A tryptophan on a helix stands out in this site on a DUF2017 domain-containing protein from Acidimicrobiia, a surface that also offers leucines, charged side chains and a loop with two adjacent prolines.

Target sequence: MALFGSRSNPVARRRSDGSFDLVLAPELRETIGALLGELDELVAEGPGDPSLRRLAPPAYLDDADKDAEYQLLAGDELRSSRQQAIAAVQGSLAKDRLSEDDLWAWLQSLNALRLVVGTRLGIDDDHHEHDPDAEGPDAGLWSIYDFATWLQYSVLKALGG

Starting minibinder, 63 residues: MELKNKSRSGDEYTIDLDEFKEEFSIKEYFFELPHGIDYVTVIKVGNKLAVLTPYKIQKYILN

Predicted starting complex, target first:
């Protein structure tokens, strides 16, 4: 007998009052908490890491001075918004009940995680060939990428339900 | 059918909603625009769509 997974979201389930039960297994909560913590540490160490380049893409490709000015003026806002979303996720991991806004913060934080991991994996629009031999040095990164993708999908599904 | 959006630099781009034929899909875009690049992930679940940029989420309900 086939199990209907669409009837039981393994991450979050909408309640009648519009809040959500966080049902993600404790070990998976620990995993995402650790991954977002590592992301925060990486970002806090400064902008030099190449894997961070997609988090603050250039605004002015043809004008390096104008882009540097943009990054100085706007960069704090981008960092603050992302840090607030990550903090909301971290704060939600010990709760049984989440708001809709908490789940949107999950999507934003997971997006940042996927951007960093995807950069390390070399993923782009034309590079979506999954390497069946990804058991090598990239296997861990693919597992993280797939986990984050699965979480985003599950969270959006809960928001839609 | 097209969804029009803007980058932080004000450059316009479009997302072709006809590319989202399945009930559930995730697509990643690297929009090379006159003033910059925008890295966009679009997630569709049923009639709901989220456009995720490096700095925010934009939410849509499709008709």
């Amino acid at each position: 007998m086939a199990l209907f997974g669409s009837r039981s979201n393994p991450v979050a389930r909408r309640r009648s009052d519009g809040s959500f039960d966080l049902v993600l297994a404790p070990e998976l909560r620990e995993t995402i908490g650790a991954l977002l913590g590592e992301l925060d540490e990486l970002v806090a160490e400064g902008p030099g890491d190449p894997s961070l380049r997609r988090l603050a893409p250039p605004a002015y490709l043809d004008d390096a001075d104008k882009d540097a000015e943009y990054q100085l003026l706007a960069g704090d806002e981008l960092r603050s918004s992302r840090q607030q979303a990550i903090a909301a996720v971290q704060g939600s991991l010990a709760k049984d009940r989440l708001s809709e806004d908490d789940l949107w913060a999950w999507l934003q934080s997971l997006n940042a995680l996927r951007l960093v991991v995807g950069t390390r994996l070399g993923i782009d629009d034309d590079h979506h060939e999954h390497d069946p031999d990804a058991e090598g040095p990239d296997a861990g990164l693919w597992s993280i990428y797939d986990f984050a993708t699965w979480l985003q999908y599950s969270v959006l599904k809960a928001l839609g339900g | 059918m097209e969804l029009k959006n803007k980058s932080r630099s004000g450059d316009e781009y479009t997302i072709d909603l006809d590319e989202f034929k399945e009930e559930f899909s995730i697509k990643e875009y690297f929009f090379e625009l006159p003033h910059g690049i925008d890295y966009v992930t679009v997630i569709k679940v049923g009639n709901k769509l989220a456009v995720l940029t490096p700095y925010k989420i934009q939410k849509y309900i499709l008709n």

All structures and binding effects here are computed predictions, not laboratory measurements. Positions always refer to the binder, while residues written like W104, that tryptophan, belong to the target unless assigned to the binder. The starting design is the first lead.

Problem. The binder's loop histidine 35 rests on Y60 and forms a backbone hydrogen bond with L61, while its lysine 59 lies against W104. What follows from H to Y at position 35 and K to I at position 59?

Solution. Predicted binding is about the same, so the lead stays. The tyrosine touches D62 instead, and isoleucine still meets W104, suggesting that this contact needs no charge.

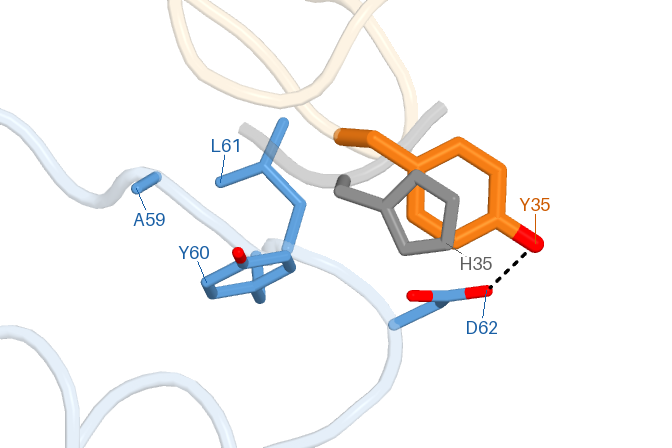
H to Y at position 35 is shown near Y60, L61 and D62, with the old side chain gray, the new orange and target residues blue. Throughout, dashed lines are the polar contacts of just the one model drawn; only those that persist from model to model count as bonds in the text.

Problem. A mutant combines E to D at position 28 with I to P at position 57. The glutamate pairs with R114 and hydrogen-bonds to Y145; the isoleucine contacts W104, L107 and Q108. How does it fare?

Solution. It takes a predicted loss. No reliable pose emerges, so contacts cannot explain why, though proline may disturb its strand.

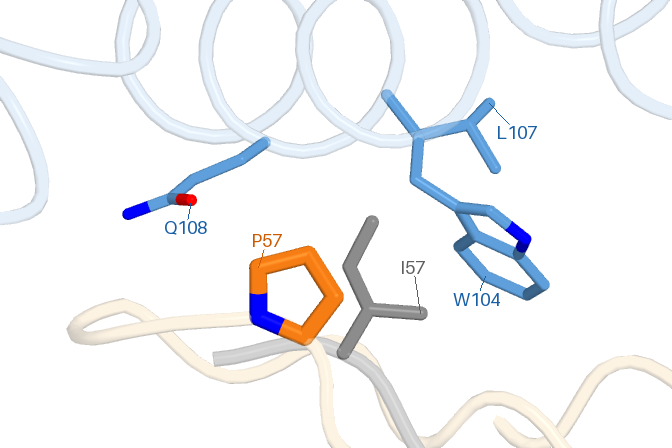
I to P at position 57 appears beside target W104, L107 and Q108.

Problem. The binder's strand isoleucine 43 sits against Q152 and L156. What happens with I to Y at position 43, plus I to H at position 57 beside W104?

Solution. The prediction hardly moves. Tyrosine adds hydrogen bonds to Q152 and the L107 backbone, whereas histidine only grazes Q108. The two effects may cancel.

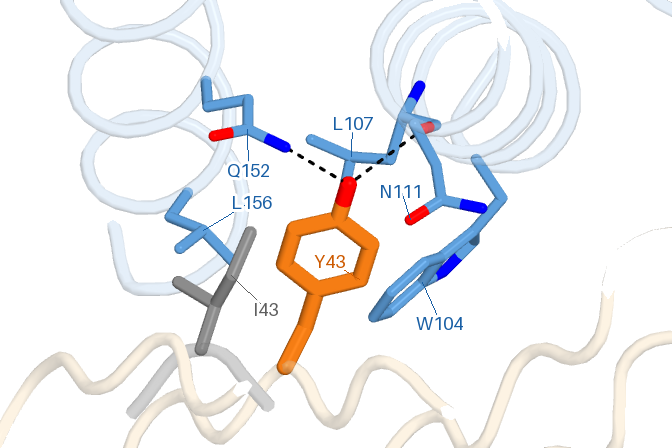
I to Y at position 43 is drawn with target L107, Q152 and L156.

Problem. Suppose E to D at position 28 shortens the partner of R114, while I to R at position 57 changes the side chain on W104, L107 and Q108. What results?

Solution. The result is a predicted loss. The binder cannot be placed with confidence, and neither replacement can be blamed alone.

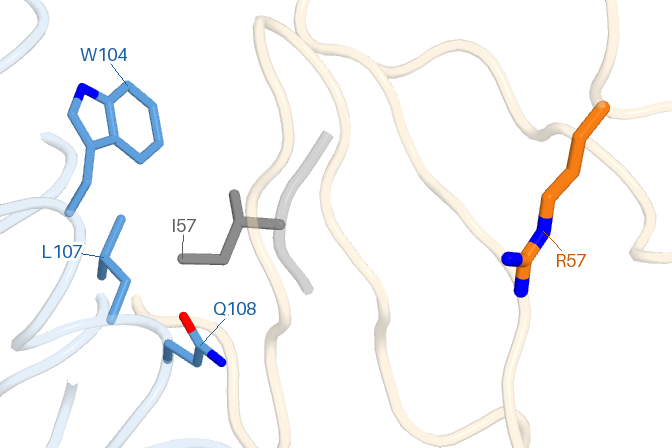
I to R at position 57 is overlaid on the earlier pose near target W104, L107 and Q108.

Problem. Two loops change: S to N at position 9, which touches A59, and H to K at position 35, which meets Y60 and L61. Does it matter?

Solution. Modelled binding stays level. Asparagine hydrogen-bonds to the A59 backbone, perhaps offsetting the lysine's much fainter contact with that target loop.

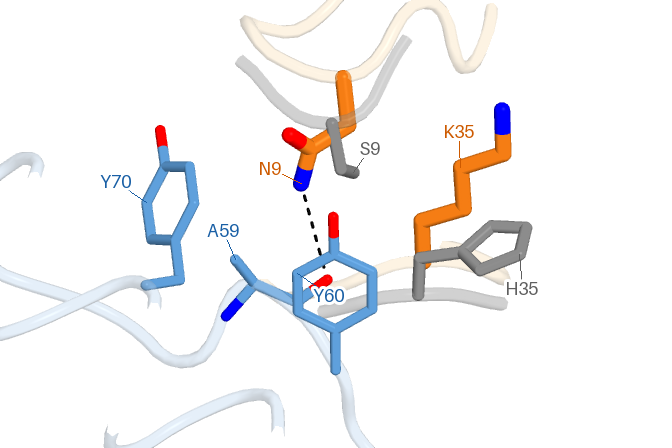
H to K at position 35 and S to N at position 9 appear with target A59, Y60 and Y70.

Problem. The binder's isoleucine 26 only brushes R114 and T149, and its glycine 36 skims P58, A59 and L61. What of I to Q at position 26 with G to Y at position 36?

Solution. There is no clear predicted change. Glutamine remains at the fringe, and tyrosine settles on A59, apparently adding little.

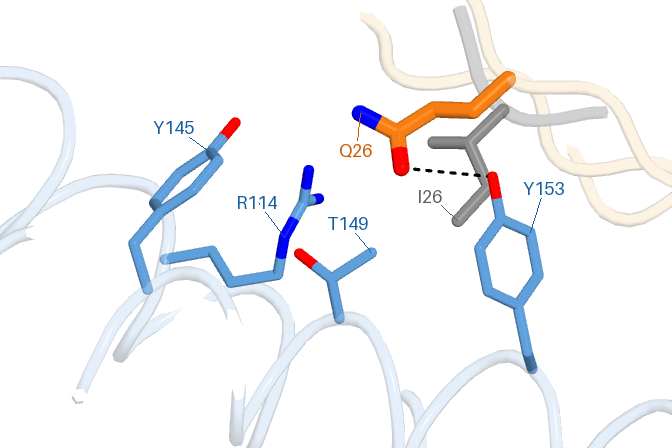
I to Q at position 26 is shown among target R114, T149 and Y153.

Problem. The binder's strand phenylalanine 24 lies on Y153 and K157, and its isoleucine 57 still covers W104, L107 and Q108. How do F to R at position 24 and I to R at position 57 perform?

Solution. They bring a large predicted gain, and this mutant becomes the current lead. Arginine at position 57 keeps W104 and Q108 and forms a salt bridge with D101. Arginine at position 24 keeps Y153 but sits near the like charge of K157. The new bridge is thus the likelier cause, although neither replacement is isolated.

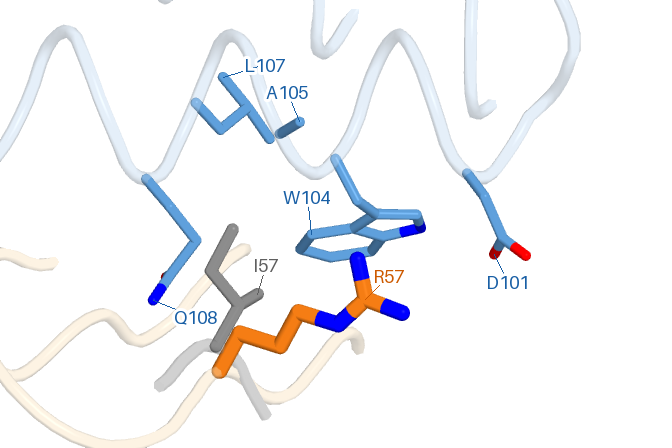
I to R at position 57 is drawn with target D101, W104 and Q108.

Problem. Next come H to W at position 35, whose backbone bonds to Y60 and L61, and R to M at position 57, the partner of D101. What is the effect?

Solution. A predicted loss follows. Tryptophan preserves the backbone bonds, and methionine lies against W104 and L107 but cannot pair with D101, which probably explains the cost.

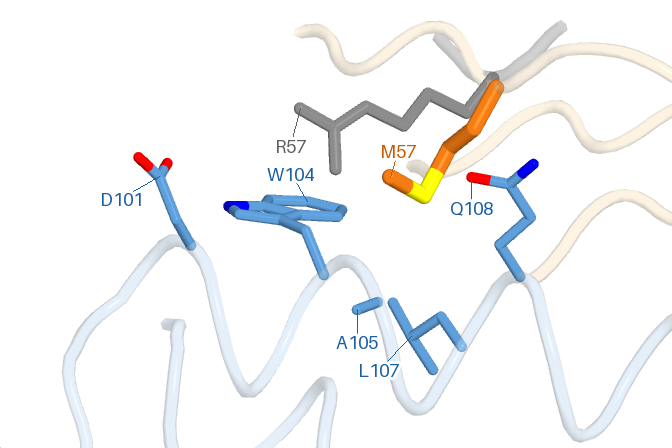
R to M at position 57 appears beside target D101, W104 and L107.

Problem. On one binder strand, glutamate 28 engages R114 and Y145, and phenylalanine 30 contacts R54, I123, D124 and D125. What comes of E to D at position 28 with F to R at position 30?

Solution. The pair yields a predicted gain and is carried forward. Aspartate keeps the R114 salt bridge but drops Y145, and arginine finds no lasting partner. These thinner contacts do not explain the improvement, but aspartate is evidently acceptable in this setting.

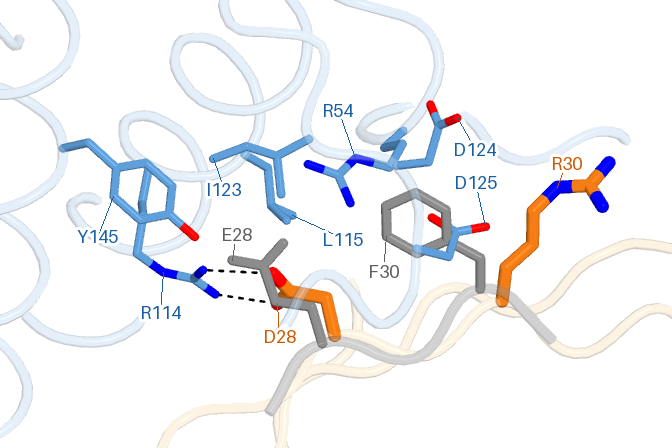
E to D at position 28 and F to R at position 30 are shown with target R54, R114, D124 and Y145.

Problem. The binder's tyrosine 39 leans on R54 and P57, and its threonine 41 hydrogen-bonds to N111 and R114. What do Y to E at position 39 and T to L at position 41 do?

Solution. They produce a predicted loss. Glutamate gains a salt bridge with R54, but leucine touches N111 without hydrogen bonding. Losing the hydroxyl at position 41 or the ring at position 39 may outweigh the bridge.

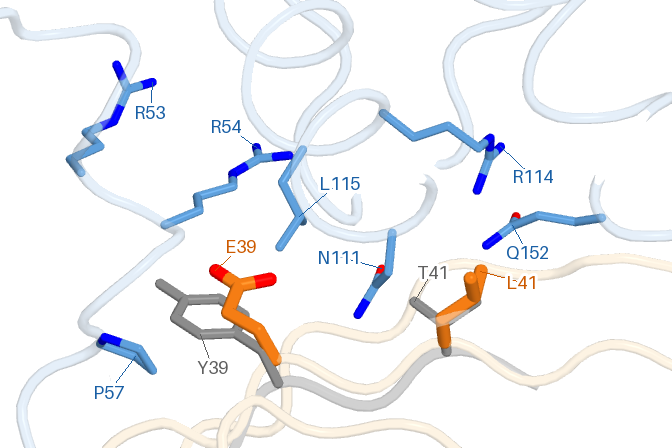
Y to E at position 39 and T to L at position 41 appear with target R54, P57, N111 and R114.

Problem. Consider R to E at position 24, on Y153 and near K157, with Q to E at position 58, which scarcely reaches W104. Which way does the prediction go?

Solution. This mutant shows a predicted loss. Position 24 now pairs with K157, but the binder's R57 loses its bridge to D101, possibly diverted by the new acid next door.

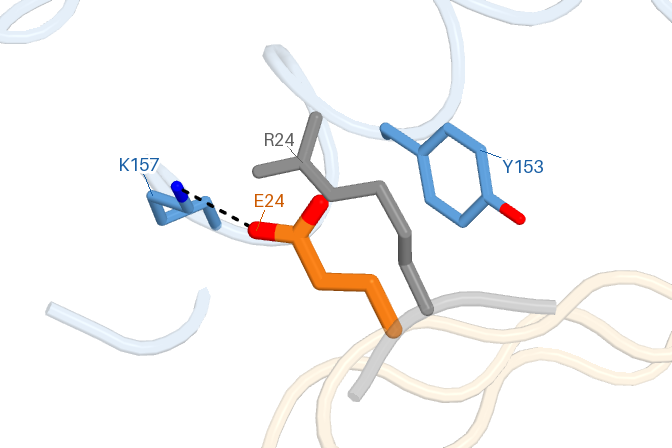
R to E at position 24 is drawn with target Y153 and K157.

Problem. Now R to E at position 24, beside Y153, accompanies K to V at position 48, where lysine rests on L156 and G160. How does this pairing do?

Solution. A predicted gain makes it the current lead. Glutamate keeps Y153, and valine keeps L156 and G160. Valine favors strands and plausibly suits this nonpolar patch. Since both mutants with this glutamate start from the same lead, their difference lies with positions 48 and 58.

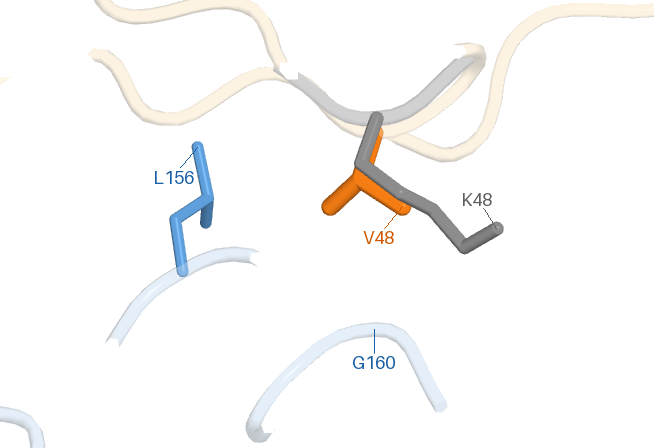
K to V at position 48 appears against target L156 and G160.

Problem. The binder's serine 9 now has no stable contact, and its isoleucine 37 touches P57 and L61. What follows S to F at position 9 and I to V at position 37?

Solution. The outcome is a predicted gain, and both are kept. Phenylalanine reaches A59 and Y70, while valine retains the old contacts and adds P58, including a backbone hydrogen bond. The ring may fill open space and the smaller valine may let the backbones approach; either could contribute.

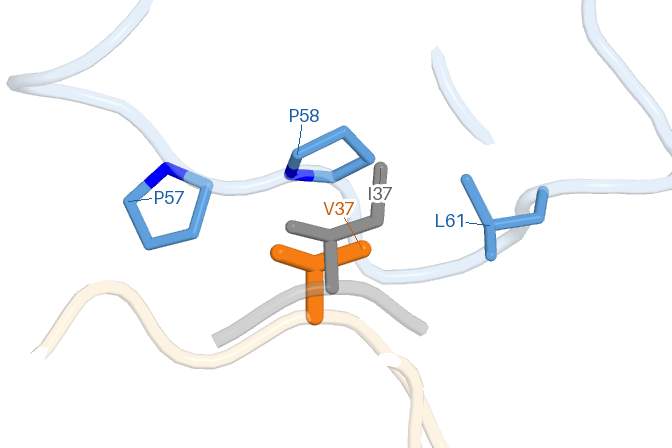
I to V at position 37 is shown with target P57, P58 and L61.

Problem. In the current lead, glutamate 24 contacts Y153 and pairs with K157, while the binder's own tyrosine 60 has no regular target partner. What about E to M at position 24 with Y to F at position 60?

Solution. The predicted loss is large, with no dependable pose to interpret. The lost charge pair could matter, as could a role for the tyrosine hydroxyl within the binder.

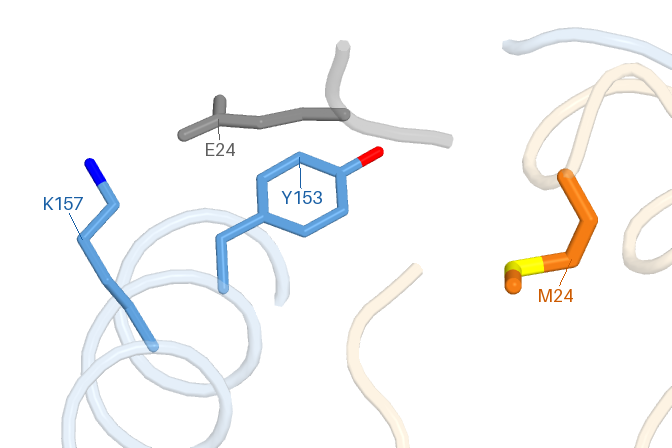
E to M at position 24 is overlaid on the earlier pose near target Y153 and K157.

Problem. The binder's arginine 8 hydrogen-bonds to Y70, and its leucine 52 nestles among W104, L107 and N111. How do R to Y at position 8 and L to H at position 52 fare?

Solution. They suffer a large predicted loss. Tyrosine merely brushes Y70 and E77, and histidine loses N111. A polar ring probably fits this largely nonpolar spot poorly, though the missing hydrogen bond may contribute.

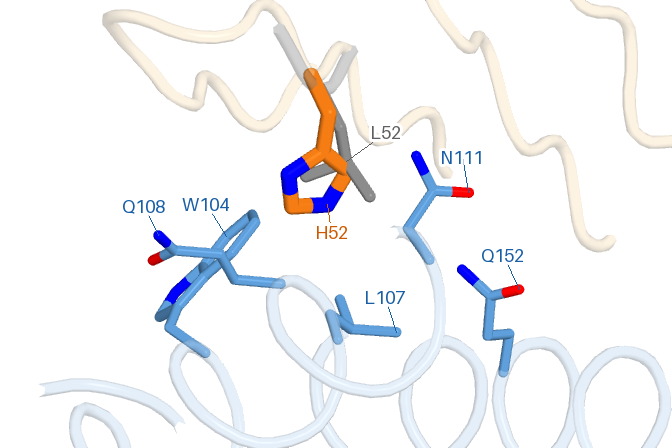
L to H at position 52 appears among target W104, L107 and N111.

Problem. Take L to M at position 52, in that same spot, and R to K at position 57, which engages D101 and W104. What changes?

Solution. Predicted binding holds roughly steady, and the lead stays. Methionine keeps leucine's contacts and adds Q108; lysine touches W104 and Q108 without bridging to D101. Extra packing may compensate for the bridge.

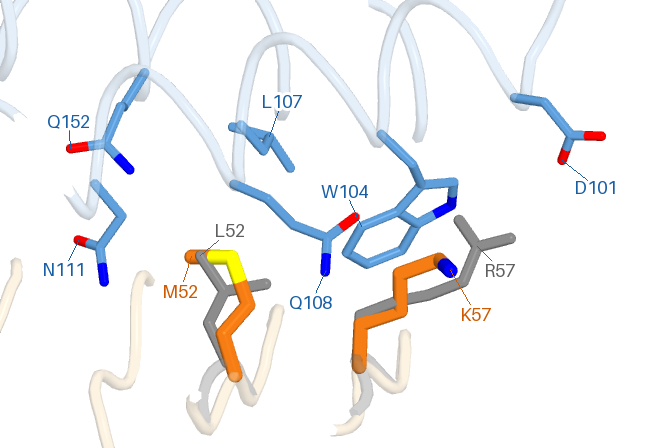
L to M at position 52 and R to K at position 57 are drawn with target D101, W104 and Q108.

Problem. The binder's tyrosine 39 covers R54, P57 and P58, and its isoleucine 43 meets Q152, Y153 and L156. What results from Y to F at position 39 and I to Q at position 43?

Solution. A large predicted loss results. Phenylalanine keeps the same partners, while glutamine hydrogen-bonds to the Q152 backbone but leaves Y153. Since tyrosine is tolerated at position 43 in an earlier mutant, reduced nonpolar bulk there is the likelier cause.

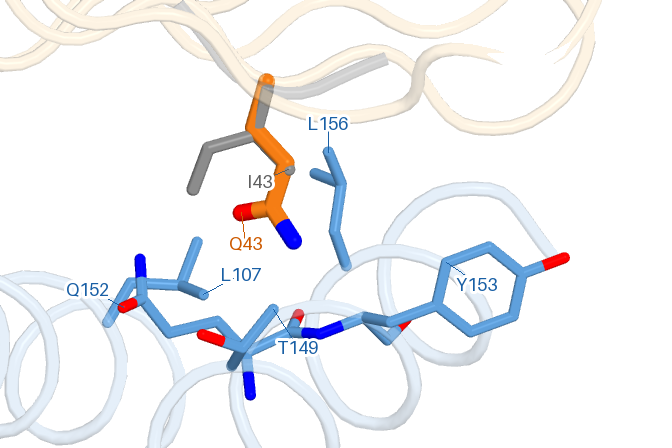
I to Q at position 43 is shown with target Q152, Y153 and L156.

The best design overall, a large predicted gain over the start, carries binder residues F9, E24, D28, R30, V37, V48 and R57.

Final sequence: MELKNKSRFGDEYTIDLDEFKEEESIKDYRFELPHGVDYVTVIKVGNVLAVLTPYKRQKYILN

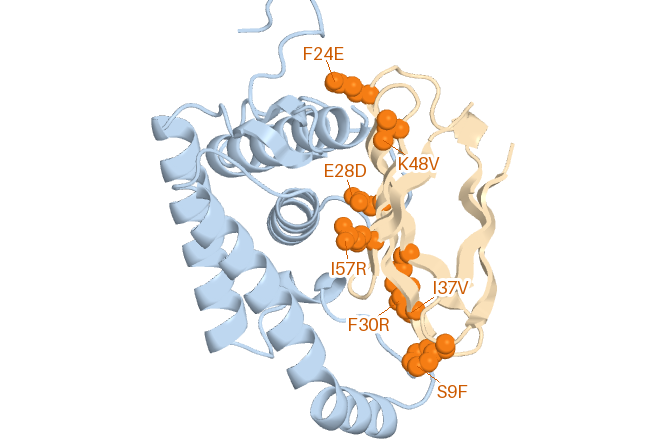
The final complex shows the target in pale blue and the binder in pale orange, with side chains that differ from the start as orange spheres.

The predictions favor a binder whose strands present nonpolar side chains to the target's helices: isoleucine at position 43 and valine at position 48 against L156, and leucine or methionine at position 52 against W104 and L107. Along the target's proline-bearing loop, they favor aromatic rings at positions 9 and 39 and valine at position 37.

Around that core, the preferred polar partners are arginine at position 57 for D101, an acid at position 28 for R114, glutamate at position 24 near K157, threonine at position 41 for N111 and arginine at position 8 for Y70. Because replacements come in pairs, these assignments remain inferences. With that caution, the predictions argue against glutamine at position 43, histidine at position 52, proline or methionine at position 57 and an acid at position 58, and against adding a salt bridge at the expense of existing contacts.